# Shaping a minibinder for a pyridoxamine 5'-phosphate oxidase family protein

The starting design is a helical minibinder of 63 residues that rests its second and third helices against a pyridoxamine 5'-phosphate oxidase family protein from an Actinomycetota bacterium. Every structure and outcome here comes from computation, not experiment.

Target sequence: MMIELSKETVLETLDPAECRRLLSTAVVGRVGLVVGDLAYVLPVNYALAADLVVFRTAQGSAFDRLARDRALTFEIDHVDPGFHAGWSVMAIGWGIGLEDHIAPEALHALQLRPWGMGSIPGWVGIRIDELTGRRIIALPRGMP

Starting binder: MSEKAKGELESEFEKAGNDAKKLIKLVKKINDLIEKYVDKGDPESVAFLKELQSEVMERLMKL

Predicted complex (target, then binder):
Amino acid sequence: MMIELSKETVLETLDPAECRRLLSTAVVGRVGLVVGDLAYVLPVNYALAADLVVFRTAQGSAFDRLARDRALTFEIDHVDPGFHAGWSVMAIGWGIGLEDHIAPEALHALQLRPWGMGSIPGWVGIRIDELTGRRIIALPRGMP
Amino acid sequence: MSEKAKGELESEFEKAGNDAKKLIKLVKKINDLIEKYVDKGDPESVAFLKELQSEVMERLMKL
């Protein structure tokens, strides 16, 4: 029996605990920030450290400088191609340089790949102030 | 990832205590495992590993 998945969708708001759990299921996310009239959205490999989303920059790059001491957003998502369902999680927080807060050996042990080119890593953490998320569920035909 | 393997990692974290060298070594080990289970398409194992790595990093931050 084939279920027609294009008939209805249900949007579920996720609580913060589920958002945190989903944040642990991905390895790439998108950092967003606004400078003047422009929004920048860049993919990063990331790790978690307590309430921080940790990512690596090329030290001295424009992104490295702009991600520090500034409000940032961070987004991850997943789409289930078999059922046209998915979820997204967005974190809003404050970007901080980690070089003076976490030992260099610990940061390097995360083995994060840098966004962009550079020989010297920069390390930024987003201290999460707010987590929000949504799940889109495709309902089978005939469900209420 | 088997429950036995998860337990062994948790035991290694407990035994490391506040030994920074052991904790840093564990961060690297967990990262290698994360890469392995990403390649296998096993997000539940990845989630366990990333949460454990987060805890190890938190302890390192407090040293």

The binder's helix 2 lies along the target's Glu105, Ala106, Ala109 and Leu110. Helix 3 runs from the target's Arg20, Ser24 and Thr25 to a largely nonpolar patch around Ala49 and Ile102. Each round makes swaps in the template, meaning the best binder so far, and is judged against it.

## Round 1

What do S11A, A20K and K50Q do together?

Prediction: binding is essentially unchanged, and the template stays. Binder positions 11 and 20 make no steady contact before or after. Gln50 keeps the lysine's hydrogen bond to the backbone of target Ala26 but loses target Tyr46. New contacts elsewhere, including a salt bridge from binder Glu44 to target Arg21, may compensate.

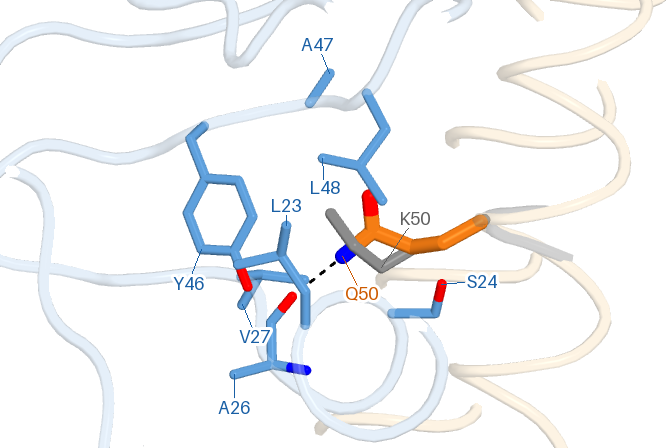
K50Q near target Ser24, Ala26 and Tyr46, with the old side chain gray, the new one orange and target residues blue. Throughout, dashed lines are the polar contacts of just the one model drawn; the description keeps to bonds found in a majority of the models.

## Round 2

How does the binder fare with V27A, A47I and Q53M?

Prediction: it ranks far lower, with no reliable placement on the target. The template's Val27 and Gln53 both touch target Leu110, while its Ala47 sits against target Ser24 and Thr25. Alanine may leave a gap at 27, or isoleucine may crowd 47.

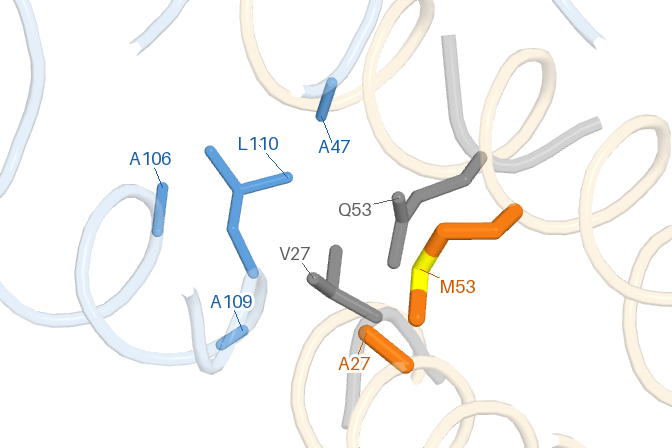
V27A and Q53M beside target Ala109 and Leu110.

## Round 3

What follows from M57Q, E58D and M61V?

Prediction: the swaps greatly destabilize the complex, leaving its arrangement uncertain. Binder Met57 and Met61 normally cover nonpolar target residues, including Ile102, and Glu58 touches target Ala50. A polar glutamine and a short valine probably cover that surface poorly.

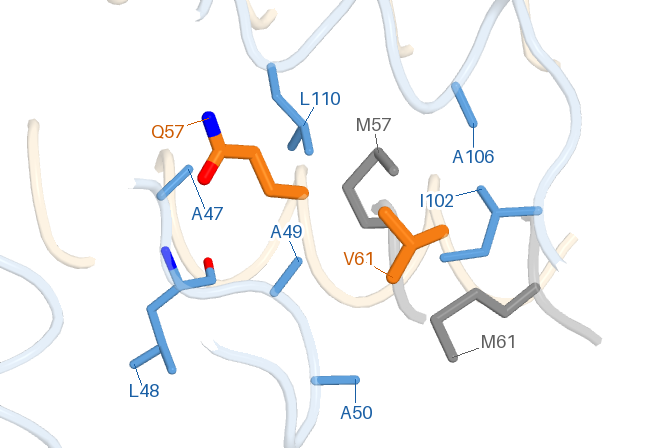
M57Q and M61V near target Ala49, Ile102 and Leu110.

## Round 4

Where do K28Q and E58P leave the design?

Prediction: it ranks much worse and finds no convincing pose. The template's Lys28 leans on target Ala109, and its Glu58 on target Ala50. Proline, lacking a backbone NH, may distort helix 3, though its effect is not isolated.

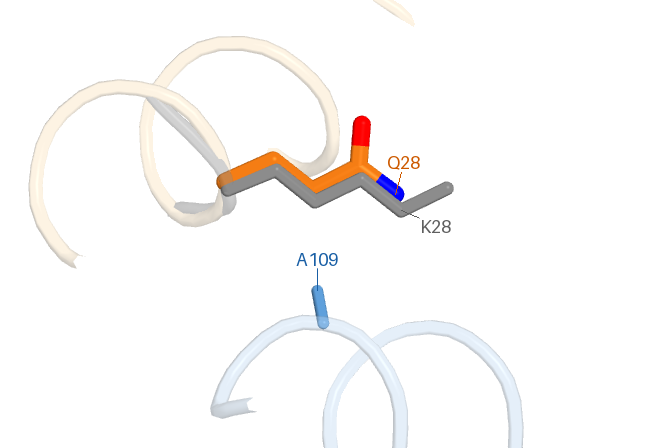
K28Q by target Ala109, laid onto the template's pose.

## Round 5

What happens with D19N, K50Q and Q53R?

Prediction: affinity increases greatly, and this becomes the template. Binder Gln50 gives up the lysine's contact with target Tyr46 and hydrogen-bonds to the backbone of target Ser24, Ala26 and Leu48. Its amide suits exposed backbone because it both donates and accepts such bonds.

Binder Arg53 touches target Leu110 as glutamine did, position 19 stays clear, and Asn31 gains bonds to the backbone of target Ala109 and Leu110. K50Q brought no net gain in round 1, so its companions probably matter.

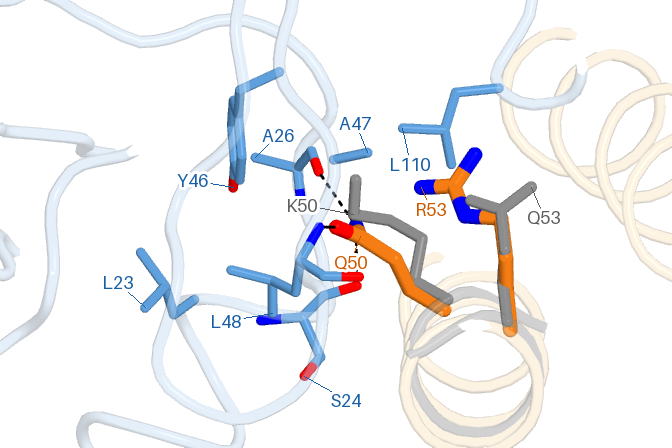
K50Q and Q53R among target Ser24, Ala26, Leu48 and Leu110.

## Round 6

How do A47L, S54R and L60Q affect the complex?

Prediction: they strongly destabilize it, and no dependable pose emerges. The template's small Ser54 hydrogen-bonds to target Arg20 and the backbone of target Ala50, so arginine would add bulk and put like charges together. Leucine may also crowd 47, while glutamine replaces a nonpolar contact with target Ala106.

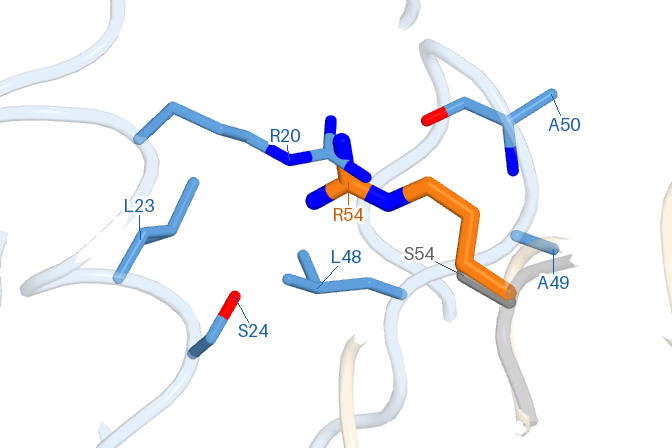
S54R near target Arg20 and Ala50, overlaid on the template's pose.

## Round 7

What is the effect of I34L, P43K and E58R?

Prediction: the variant ranks far lower and cannot be placed with confidence. In the template, Ile34 grazes target Val27, Pro43 rests on target Thr25 and Glu58 meets target Ala50. These modest contacts do not explain so large a drop.

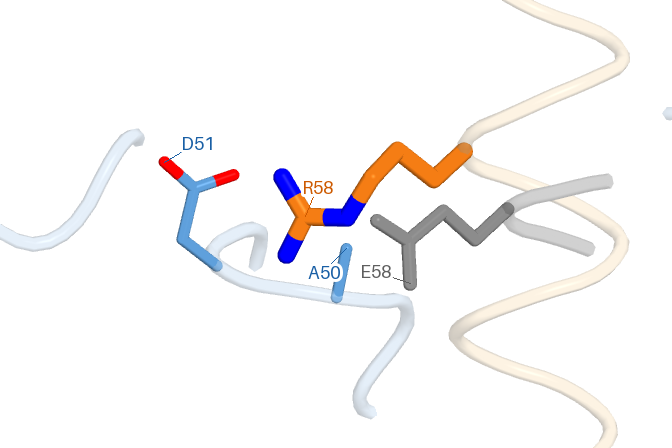
E58R beside target Ala50 and Asp51.

## Round 8

And if A47T is paired with E58R?

Prediction: binding is sharply reduced, again without a settled pose. Branched threonine may fit less easily than alanine against target Ser24 and Thr25. However, E58R also featured in round 7, so either swap could be responsible.

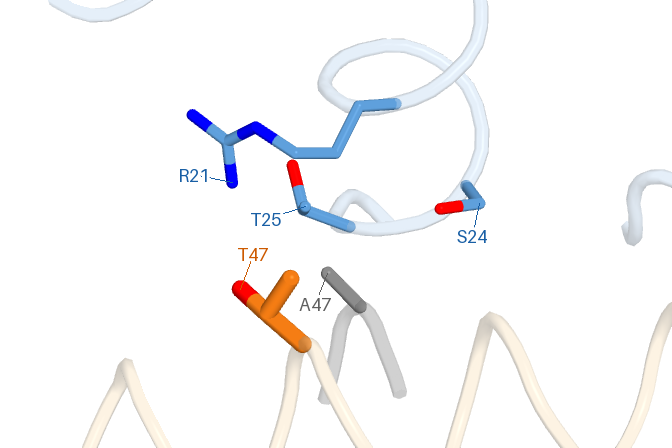
A47T next to target Arg21, Ser24 and Thr25.

## Round 9

What comes of S11A, K40A and A47G?

Prediction: the design ranks higher and takes over as the template. Binder positions 11 and 40 have no steady target contact either way. Gly47 trades alanine's packing for a backbone hydrogen bond to target Ser24, while binder Glu51 loses its bond to that serine. Removing the side chain may let the helix approach more closely.

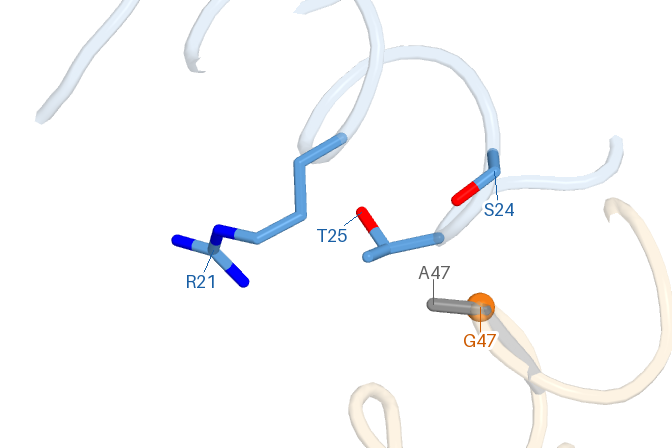
A47G facing target Ser24 and Thr25.

## Round 10

How does the template respond to I24L, M57S and E58L?

Prediction: affinity decreases steeply, and the binding mode becomes unclear. The template's Ile24 touches target Glu105 and Ala109, and its Glu58 target Ala50. Its Met57 spans target Ala49, Ala106 and Leu110, which serine is probably too short and polar to do.

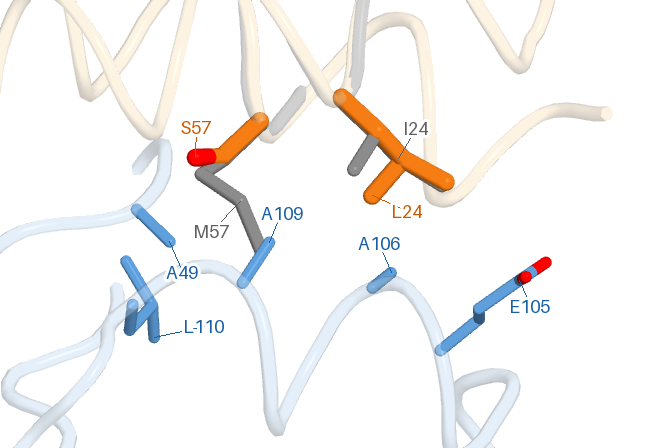
M57S and I24L near target Ala49, Glu105 and Leu110, placed on the template's pose.

## Round 11

What about N31I, P43S and M57N?

Prediction: this combination ranks much worse, with no trustworthy pose. Isoleucine cannot reproduce binder Asn31's hydrogen bonds to target Ala109, Leu110 and Gln111, and asparagine at 57 brings polarity to a nonpolar patch. Either seems costlier than losing binder Pro43's faint touch on target Thr25.

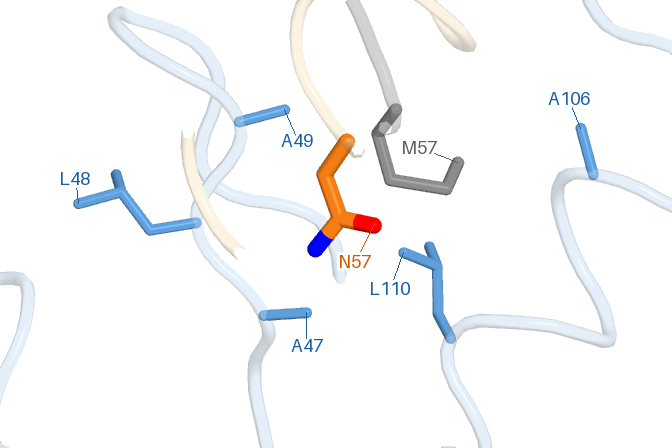
M57N among target Ala49, Ala106 and Leu110.

## Round 12

What changes with A20K and D32P?

Prediction: binding is improved, and both swaps enter the template. Where alanine made no steady contact, binder Lys20 forms a salt bridge with target Glu105, although the binder's Glu44 bridge and Gly47 hydrogen bond disappear. Position 32 stays off the interface. Lys20 formed no such bridge in round 1, so the proline or earlier swaps may help position it.

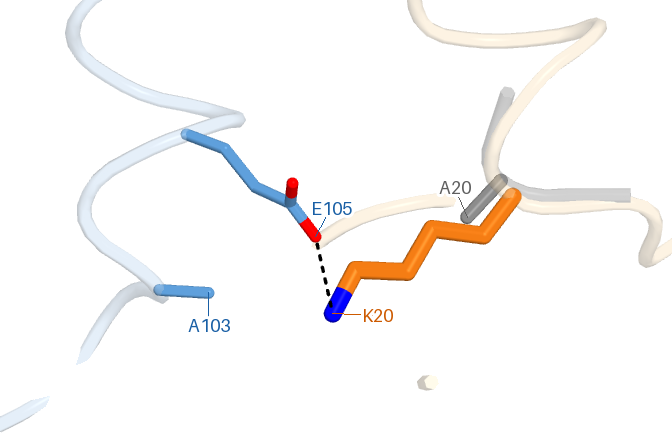
A20K near target Ala103 and Glu105.

## Round 13

How do V27I and E58K compare?

Prediction: the ranking is about level, so the template stands. Binder Ile27 covers target Ala109 and Leu110 as valine did, though Asn31 loses its bond to the latter's backbone. Binder Lys58 still touches target Ala50, suggesting that a negative charge is not essential there.

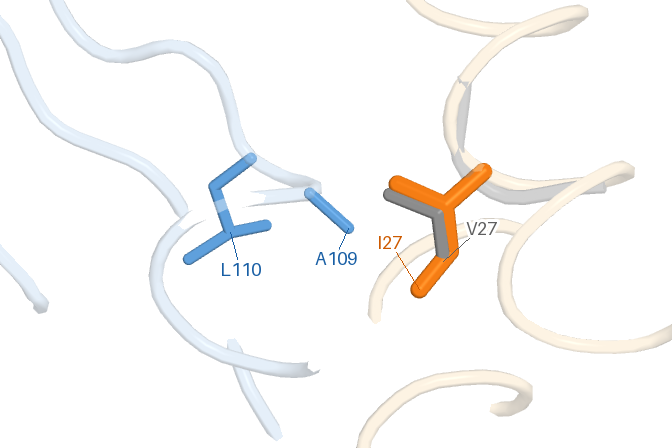
V27I against target Ala109 and Leu110.

## Round 14

What do E51W and M61Y bring?

Prediction: affinity decreases substantially. Binder Tyr61 keeps methionine's contact with target Ile102 and adds His101. Trp51, however, loses glutamate's salt bridge to target Arg20 and only brushes Ser24, and binder Ser54 also releases that arginine. Losing these polar links plausibly outweighs the added aromatic contact.

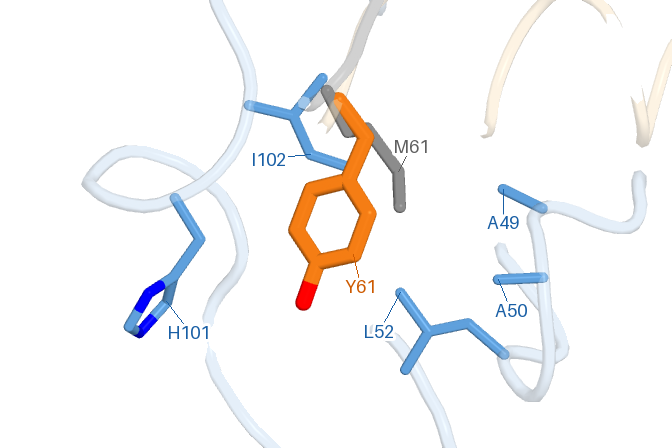
M61Y beside target His101 and Ile102.

## Round 15

How do G47L and Q50W turn out?

Prediction: the binder ranks far lower and has no well-defined position. Leucine adds bulk where glycine skims target Ser24 and Thr25, and tryptophan cannot copy binder Gln50's network of bonds to the target backbone. Both may obstruct a close fit.

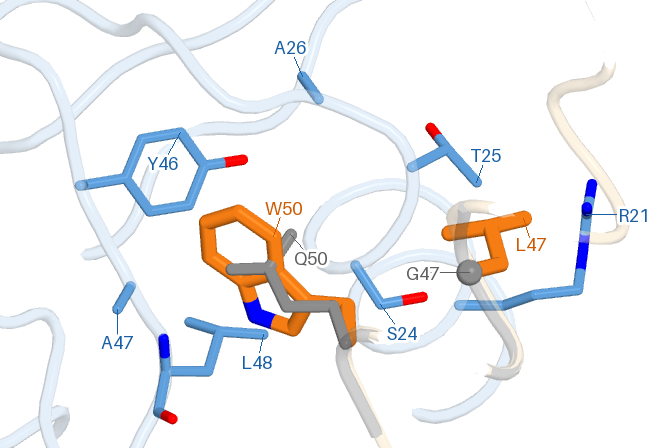
Q50W and G47L near target Ser24, Ala26 and Leu48, superimposed on the template's pose.

## Round 16

What results from V27L, K28R and E58Q?

Prediction: these chemically mild swaps markedly destabilize the complex. Binder Leu27 keeps target Ala109 but loses Leu110, and Arg28 hardly reaches the Ala109 that lysine rested on. Binder Gln58 retains target Ala50, while Leu60 slips off target Ala106. Looser packing along this target helix is a likely cause.

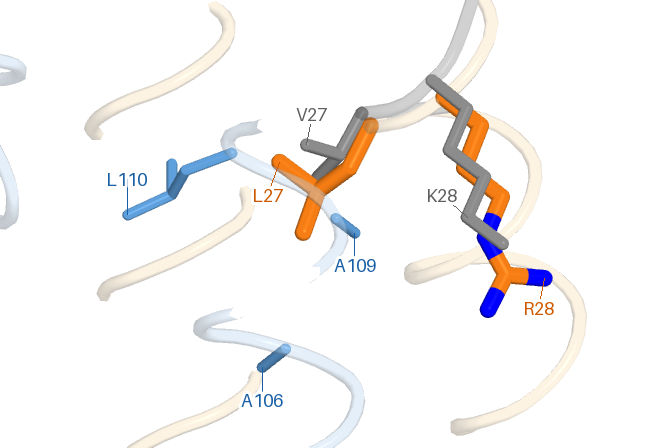
V27L and K28R alongside target Ala106, Ala109 and Leu110.

## Round 17

Where does the design land with K28T and L60E?

Prediction: it ranks worse. Binder Thr28 and Glu60 keep their predecessors' contacts with target Ala109 and Ala106, but a carboxylate may suit alanine's methyl group poorly. Elsewhere, binder Asn31 loses its bond to target Leu110, and Gln50 its packing on target Leu48.

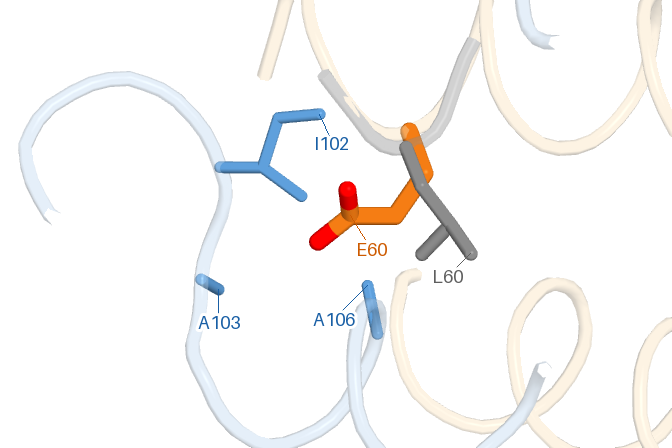
L60E near target Ile102 and Ala106.

## Round 18

What is the outcome of E51L, M57L and L60H?

Prediction: binding is greatly reduced. Binder Leu51 still touches target Ser24 but cannot form a salt bridge with Arg20. Binder Leu57 keeps target Ala49 and Leu110 yet misses Ala106, which His60 also leaves for Glu105. The binder's Lys20 salt bridge disappears too, so the cost may be spread across both helices.

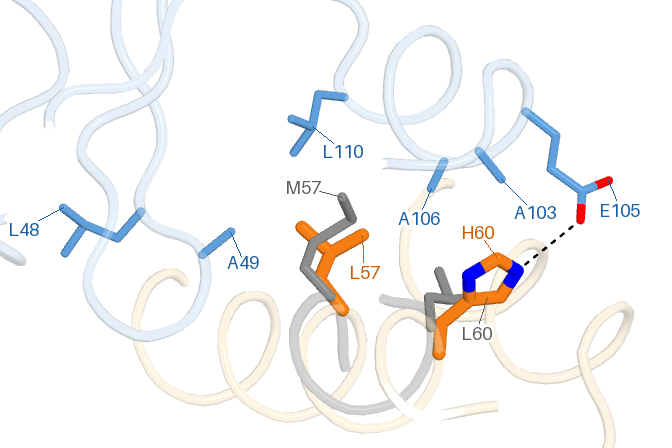
M57L and L60H around target Ala49, Glu105, Ala106 and Leu110.

## The design to take forward

The best design comes from round 12 and carries S11A, D19N, A20K, D32P, K40A, A47G, K50Q and Q53R. It ranks far higher than the start, with a confidently predicted interface.

Final binder: MSEKAKGELEAEFEKAGNNKKKLIKLVKKINPLIEKYVDAGDPESVGFLQELRSEVMERLMKL

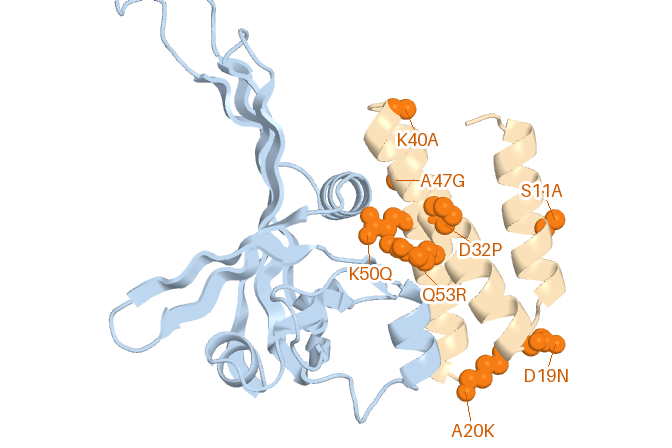
The whole final complex, with the target pale blue, the binder pale orange and side chains that differ from the start as orange spheres.

## What this target wants

Because the swaps came in groups, preferences at single positions are inferences. The predictions favor nonpolar cover around target Ala49, Ile102, Ala106, Ala109 and Leu110, supplied by binder Met57, Leu60 and Met61, with valine or isoleucine at 27.

They also favor amides at binder positions 31 and 50 to bond with exposed target backbone, a small polar Ser54, and glycine at 47 beside target Ser24. Complementary charges complete the modelled interface: binder Glu51 meets target Arg20, Lys20 meets target Glu105, and Glu35 meets target Arg113.

On this evidence, avoid anything larger than alanine at binder position 47, bulk at 50 or 54, uncharged replacements for Glu51, and polar side chains at 57 or 60.